# Fitting a nanobody to the charged and aromatic surface of RecX

This site on RecX, a regulatory protein from Alcanivoracaceae, mixes alanines and aromatic rings with arginines and aspartates. A binder has to cover the nonpolar surface while leaving each charged group either a partner or access to water. Here the binder is a 120-residue nanobody.

Target sequence: MSEPLTEAELRQRAVALLARRDHSRRELVTKLQQRLGDQPALEAVLAWCEEHDFIDDRRFAGFFVRARIERGQGMLRIRQELQLKGVENDWIAEALENAEVDWFALAKDVRARRFRQYPQDQKEKAKQLRFLQSRGFNAEQSFAALDMQDAELD

Starting nanobody: EVQLLESGGGEVQPGGSLRLSCAASGFTFEGGFLTWYRQAPGKQREWVSVILYSGSTVLAESVKGRFTISRDNAKNTLYLQMSSLRAEDTAVYYCARRSLDPRLGDVASWGQGTLVTVKP

Backbone model:
Amino acid sequence: MSEPLTEAELRQRAVALLARRDHSRRELVTKLQQRLGDQPALEAVLAWCEEHDFIDDRRFAGFFVRARIERGQGMLRIRQELQLKGVENDWIAEALENAEVDWFALAKDVRARRFRQYPQDQKEKAKQLRFLQSRGFNAEQSFAALDMQDAELD
Amino acid sequence: EVQLLESGGGEVQPGGSLRLSCAASGFTFEGGFLTWYRQAPGKQREWVSVILYSGSTVLAESVKGRFTISRDNAKNTLYLQMSSLRAEDTAVYYCARRSLDPRLGDVASWGQGTLVTVKP
């Protein structure tokens, strides 16, 4: 068995990961354990990372929400993914609220980017609805996005 | 458009000093971790120093006590002050912005690099 890393060595490895992109606490733990096995210094390094703002789940959630909105994801998918990354529900709710997103407008925009036309029959309506729901929009948002009466005349 | 442009590289004698700059356009530094990397000939690119939102800094062990990272948010510019330079510091130096999207898995933006040569 290889010897455990010292706290300083594990810190250097953690920074190599965190410098490339932000991570949730759980994501960092998972990566370090997968790559290095169990490390006695892990909790000390995590505390150091938190003390020096290398990780911060509240910040992570904020950037995650904004990035996913830009990629056209709905609130339900974003919430689910943040929960899987170990972010507590209060920070998820805060991040979603702070984004100040009109989820109805976003769903309409996402539909329009993916499909040339509004649905003209029930088969196409079901297809576009399934797409919007797979992106994480709730039923009310998805149905509103298919409403041709609200469409822009352009 | 997001762009990063390194400057300030050049030739220097051992023990000398250089100050590298990284000018950013198309984004502000708020919300990003900013990192200097270097790549020596025949070696992999390695991180050298990191500055965080708070201004906290971390240096690689190989440059502790010799390099200082800083930023000027009003000028949208990142700096690396290098002193007591050694032959092993010869490399192309890059500034980088941390990726904010976990699925990308990569640095969001790279500069073109600036060469630092420490002559014997």
């Amino acid at each position: 068995m290889s010897e455990p890393l010292t706290e300083a060595e594990l810190r250097q490895r953690a920074v190599a990961l965190l410098a490339r992109r932000d991570h949730s606490r759980r994501e960092l733990v998972t990566k370090l354990q997968q790559r290095l096995g169990d490390q006695p210094a892990l909790e000390a390094v995590l505390a150091w990372c938190e003390e020096h703002d290398f990780i911060d789940d509240r910040r992570f959630a904020g950037f995650f929400v904004r990035a996913r909105i830009e990629r056209g994801q709905g609130m339900l998918r974003i919430r689910q993914e943040l929960q899987l990354k170990g972010v507590e529900n209060d920070w998820i709710a805060e991040a979603l609220e702070n984004a100040e997103v009109d989820w109805f407008a976003l769903a309409k925009d996402v539909r329009a980017r993916r499909f040339r036309q509004y649905p003209q029959d029930q088969k196409e309506k079901a297809k576009q609805l399934r797409f919007l729901q797979s992106r994480g929009f709730n039923a009310e948002q998805s149905f509103a996005a298919l409403d041709m009466q609200d469409a822009e005349l352009d | 458009e997001v762009q990063l442009l390194e400057s300030g590289g050049g030739e220097v004698q051992p023990g000398g000093s250089l100050r590298l700059s990284c000018a950013a356009s198309g984004f502000t530094f708020e919300g990003g971790f900013l990192t200097w990397y270097r790549q020596a000939p025949g070696k992999q690119r390695e991180w050298v120093s990191v500055i965080l939102y708070s201004g906290s800094t971390v240096l690689a062990e190989s440059v502790k006590g010799r390099f200082t990272i800083s930023r000027d948010n009003a000028k949208n510019t990142l700096y690396l002050q290098m002193s007591s330079l050694r032959a092993e510091d010869t490399a192309v130096y890059y500034c980088a912005r941390r990726s904010l999207d976990p699925r990308l898995g990569d640095v969001a933006s790279w500069g073109q690099g600036t060469l630092v040569t420490v002559k014997p």

All structures and outcomes come from comparing computed models, and none is measured. Each trial makes one change to the working design, the best variant so far. Numbering runs sequentially along each chain, without an antibody scheme.

## CDR2 and the base of CDR3

Trial 1 makes Val58Arg in the binder's CDR2 loop, where valine rests against target Trp48 and Phe54. This variant's predicted binding is far weaker than the working design's. No reliable pose emerges, so its contacts are unknown, but a long, charged side chain probably fits poorly where a compact, nonpolar one meets those rings.

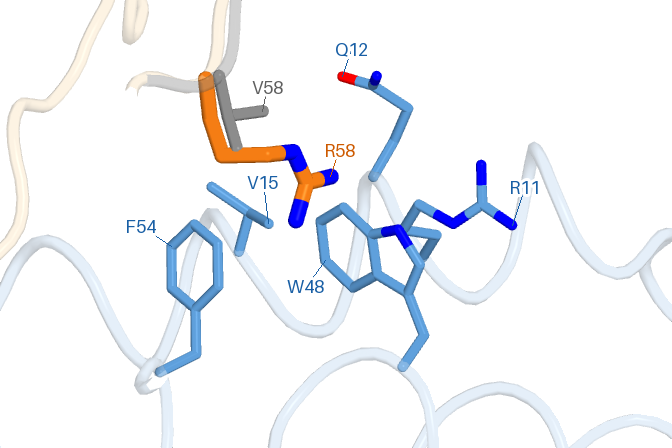
Val58Arg is laid onto the earlier pose near target Val15, Trp48 and Phe54, with the old side chain gray, the new one orange and target residues blue. Each close-up shows one of several predicted models, with close polar atoms joined by dashes; the description keeps to bonds found in a majority of the models.

Trial 2 considers Arg98Tyr in CDR3. The arginine lies along target residues Ala19 to Asp22, hydrogen bonds to the Leu18 backbone and forms a salt bridge with Asp22, though it also approaches the positive Arg59. Predicted affinity is lowered. The variant's placement is uncertain, but losing the charge pair is a plausible cost.

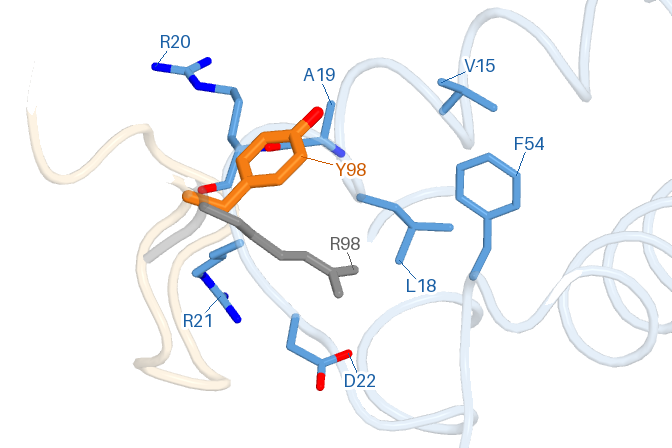
Arg98Tyr is laid onto the earlier pose beside target Leu18 to Asp22.

Trial 3 makes Leu52Pro in CDR2, where leucine touches target Asp53 and Phe54. Modelled binding is far higher, and the change is carried forward. Proline keeps the Phe54 contact while the pose shifts: binder Phe33 reaches target Ala19 and binder Trp47 bonds to the target's Gln12 backbone, although binder Ser99 and Leu100 lose contacts. A more compact residue may let the surrounding surface settle better.

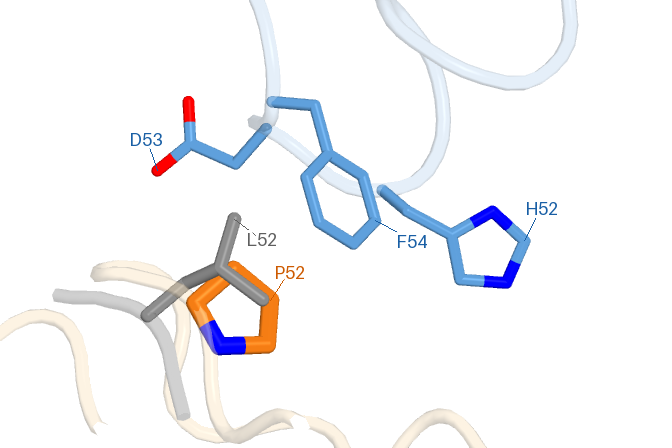
Leu52Pro is shown with target His52, Asp53 and Phe54.

## Along CDR3 and out to CDR1

Trial 4 makes Pro102Tyr, replacing a CDR3 proline that lies against target Phe63, Arg66 and Ala67. Association seems to hold in the model, and proline stays. Tyrosine still meets Phe63 and Ala67 but not Arg66, so its larger ring apparently adds little.

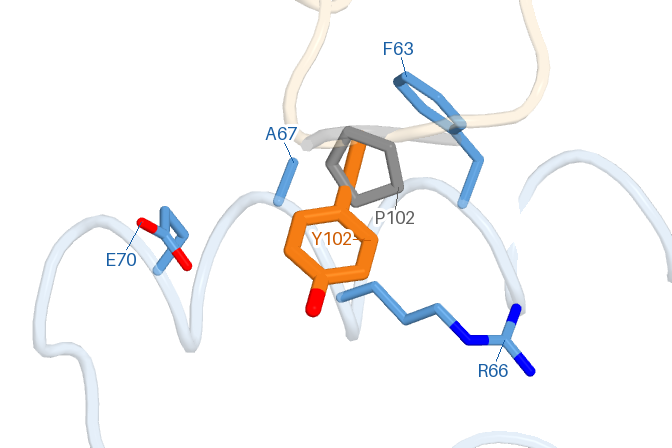
Pro102Tyr is shown with target Phe63, Arg66, Ala67 and Glu70.

Trial 5 makes Asp106Tyr, where the CDR3 aspartate only grazes target Arg20 and Arg21. Predicted binding is on par with the working design's, and the change is not kept. In a shifted pose, tyrosine touches target Leu18, Arg21, Asp22 and Phe63 and bonds to the Leu18 backbone. Binder Trp47, however, leaves target Gln12, and such losses may cancel the gains.

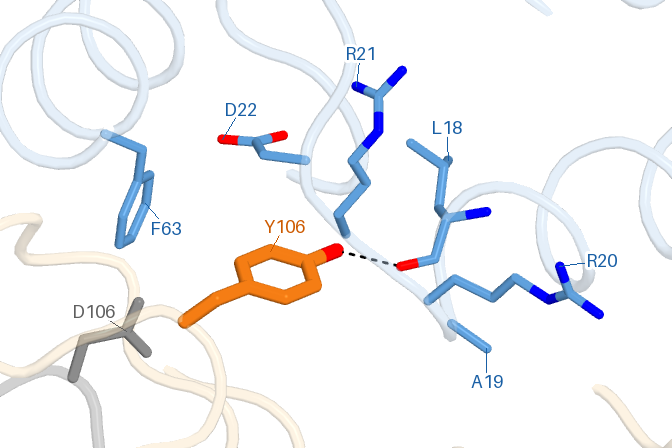
Asp106Tyr is shown near target Leu18, Arg21, Asp22 and Phe63, with the old binder laid onto the new pose.

Trial 6 considers Phe29Ile, at a CDR1 position with no consistent target contact. Computed affinity is raised, and isoleucine joins the working design. It has no consistent contact either, so local chemistry does not explain the result. Elsewhere some contacts disappear, while binder Thr35 reaches target Ala19, and binder Ser56 and Arg98 hydrogen bond to target His52 and the Phe54 backbone, respectively. An indirect effect on loop shape is possible.

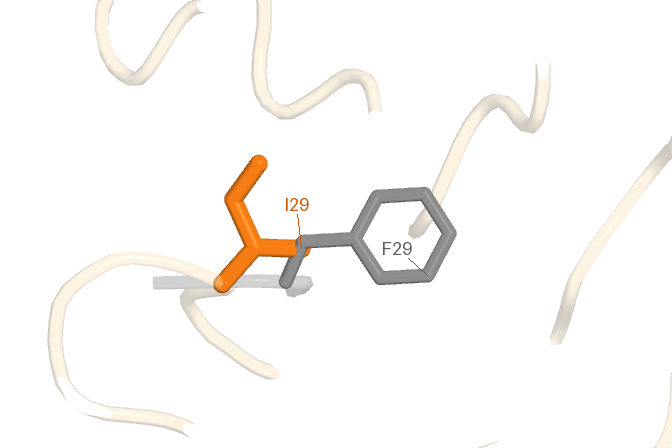
Phe29Ile is shown with no target residue near enough to draw.

Trial 7 makes Arg103Ser in CDR3, where arginine touches target Arg68 and sits close to Arg71. Predicted binding is higher, and the change is kept. Serine hydrogen bonds to Arg71, and binder Pro102 gains contact with target Asp22. The likely benefit is that a small, neutral hydrogen-bond partner replaces a positive charge crowded against other positive charges.

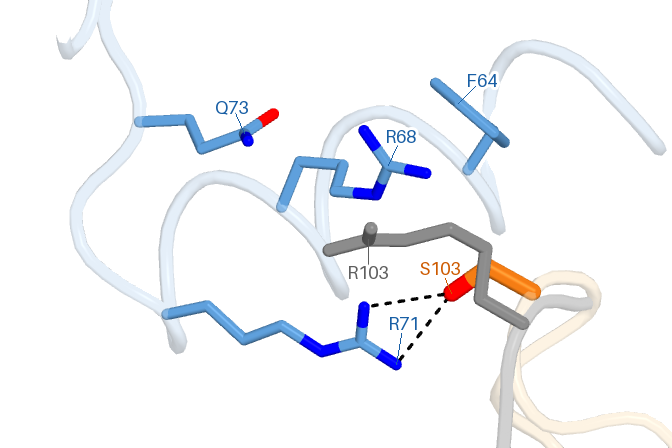
Arg103Ser is shown with target Phe64, Arg68, Arg71 and Gln73.

Trial 8 applies Arg98Tyr to the updated working design, whose arginine pairs with target Asp22 and bonds to the Leu18 and Phe54 backbones. Modelled association seems to deteriorate sharply. Tyrosine lies along target Leu18 to Asp22 and hydrogen bonds to Asp22, but cannot form a salt bridge. Binder Asp101 also loses its bridge to target Arg71. Both trials at this position suggest that a neutral ring cannot replace arginine's charge and hydrogen-bond donors.

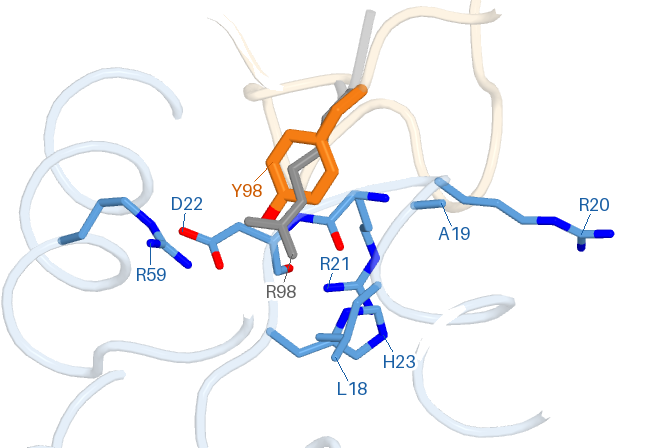
Arg98Tyr is shown with target Leu18 to His23 and Arg59.

## The rim and the CDR2 contact patch

Trial 9 makes Leu59Thr in CDR2, where leucine just brushes target Gln12. This variant's predicted binding matches the working design's, and leucine stays. Threonine is equally peripheral. Binder Glu61 leaves target Ala8, while binder Lys64 no longer approaches the like-charged target Arg11, possibly an even trade.

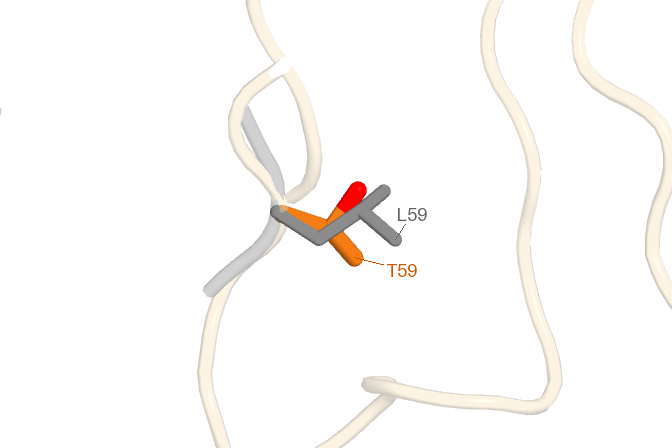
Leu59Thr is shown without target residues, none being close enough to draw.

Trial 10 considers Leu104Gly in CDR3, where leucine leans on target Arg71. Expected affinity is neither raised nor lowered, and the change is set aside. Glycine hardly reaches Arg71, which suggests that the leucine contact contributes little.

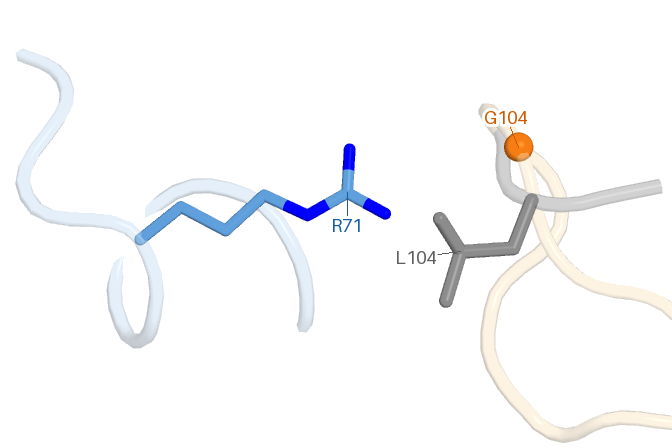
Leu104Gly is shown with target Arg71.

Trial 11 makes Pro52Ser, replacing the CDR2 proline against target Phe54. Computed binding is steady, and proline is retained. Serine also touches Phe54 and bonds to the target's His52 backbone, as neighboring contacts rearrange. Small size may therefore matter more here than proline's rigidity.

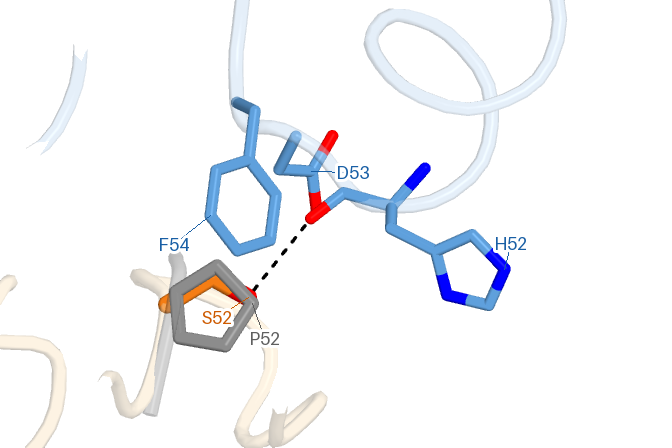
Pro52Ser is shown with target His52, Asp53 and Phe54.

Trial 12 makes Leu104Ile, again replacing the leucine beside target Arg71. Predicted association seems to hold, and leucine remains. Isoleucine, like glycine, only skims Arg71, so this position appears tolerant of different shapes.

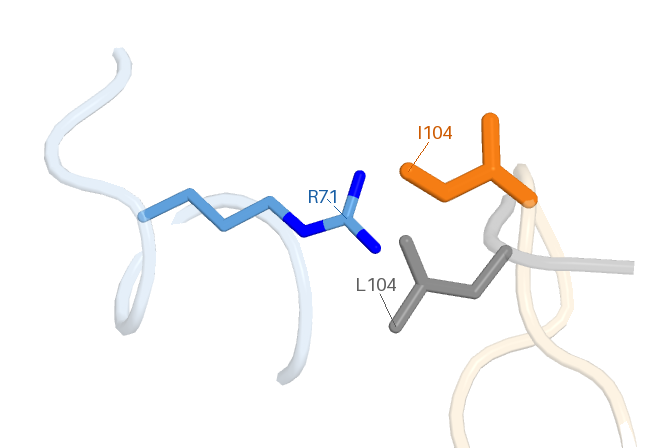
Leu104Ile is shown with target Arg71.

## Around target Ala19 and Phe54

Trial 13 makes Phe33Ile in CDR1, where the ring spans target Ala19 and Phe54. This variant's modelled binding is far weaker than the working design's. Isoleucine holds no consistent contact with the target. Hydrophobicity alone seems insufficient, probably because a shorter, branched side chain lacks the ring's reach and flat face.

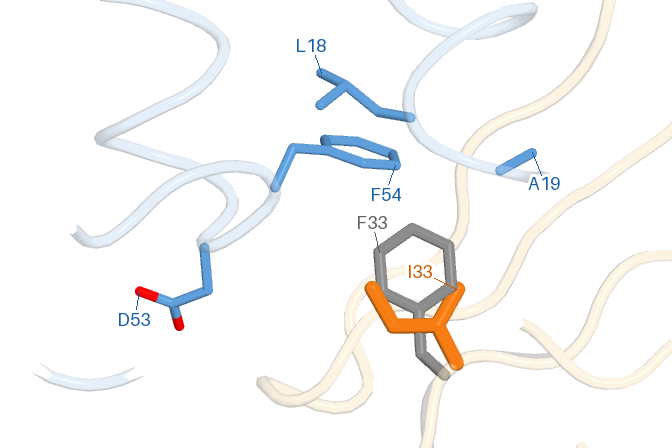
Phe33Ile is shown with target Leu18, Ala19, Asp53 and Phe54.

Trial 14 considers Thr35Tyr, at a CDR1 threonine that also touches target Ala19. Predicted affinity is lowered. Tyrosine contacts target Val15 and Ala19 and bonds to the Val15 backbone, but binder Phe33 loses Ala19. The added bulk may displace a more valuable neighbor.

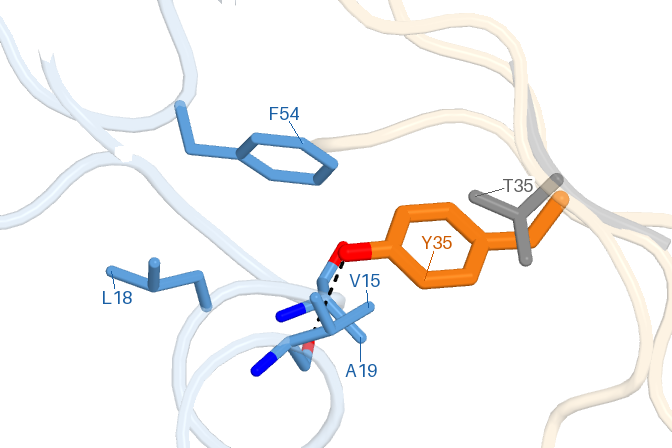
Thr35Tyr is shown with target Val15, Leu18, Ala19 and Phe54.

Trial 15 makes Pro52Leu, putting the starting residue where proline meets target Phe54. Computed binding is lower. Leucine still touches Phe54, but binder Ser54 and Ser56 lose their hydrogen bonds to target His52. Together with the proline and serine results, this suggests that leucine is too bulky for CDR2 to sit well.

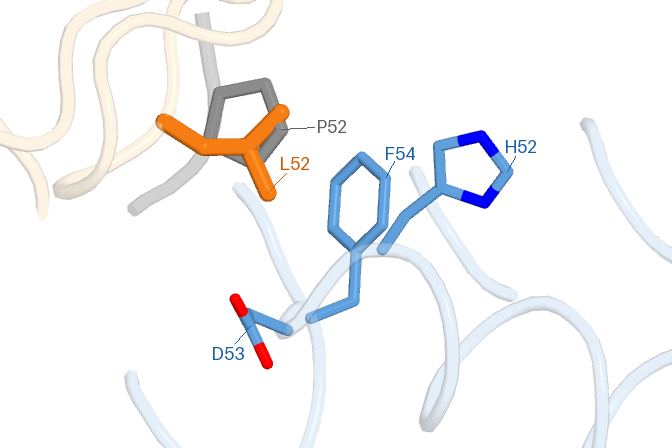
Pro52Leu is shown with target His52, Asp53 and Phe54.

## Beside target Arg21 and Arg59

Trial 16 makes Gly105Asp in CDR3, where glycine lightly touches target Arg20 and Arg21. Association seems unchanged in the model, and glycine stays. Aspartate forms salt bridges with target Arg21 and Lys31. Their benefit may be offset by the cost of stripping water from the charges or losing glycine's backbone freedom.

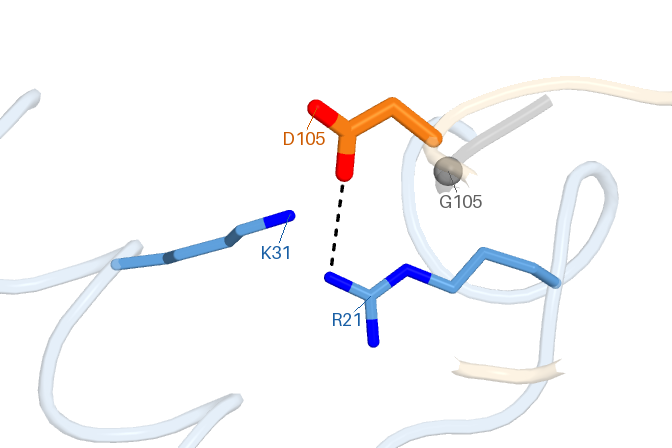
Gly105Asp is shown with target Arg21 and Lys31.

Trial 17 makes Tyr53Asn in CDR2, where tyrosine lies against target Arg59 and Phe63. Predicted binding is weaker than the working design's. Asparagine only grazes target Asp53 and Arg59, and binder Ser54 and Ser56 lose their bonds to target His52. The ring probably both covers the target and steadies its own loop.

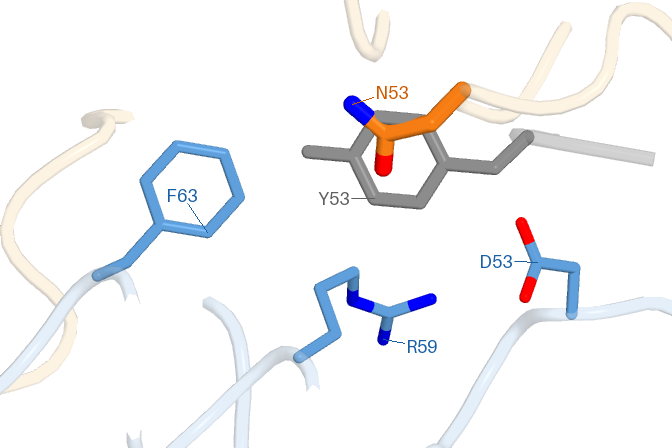
Tyr53Asn is shown with target Asp53, Arg59 and Phe63.

## The whole interface

The best design in the series carries Phe29Ile, Leu52Pro and Arg103Ser. Its predicted binding is far stronger than the starting design's, and its interface is modelled with confidence.

Final nanobody: EVQLLESGGGEVQPGGSLRLSCAASGFTIEGGFLTWYRQAPGKQREWVSVIPYSGSTVLAESVKGRFTISRDNAKNTLYLQMSSLRAEDTAVYYCARRSLDPSLGDVASWGQGTLVTVKP

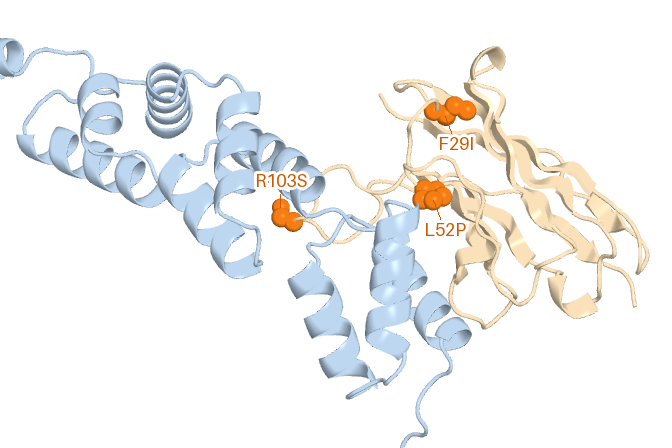
The final complex has the target in pale blue, the binder in pale orange and the side chains that differ from the start as orange spheres.

Around target Phe54, the predictions favor closely fitted binder side chains: an aromatic ring at 33, a compact proline or serine at 52, and valine over arginine at 58. They also favor a modest threonine at 35, tyrosine at 53 and, apparently indirectly, isoleucine at 29. In CDR3, they favor arginine at 98 facing target Asp22, and a small, neutral, polar residue at 103 beside target Arg68 and Arg71.

Binder positions 59, 102, 104, 105 and 106 tolerate the changes tried, with no clear predicted gain even when contacts are added. The predictions argue against bulk at 35 or 52, positive charge at 58 or 103, losing the charge at 98, and removing the rings at 33 or 53.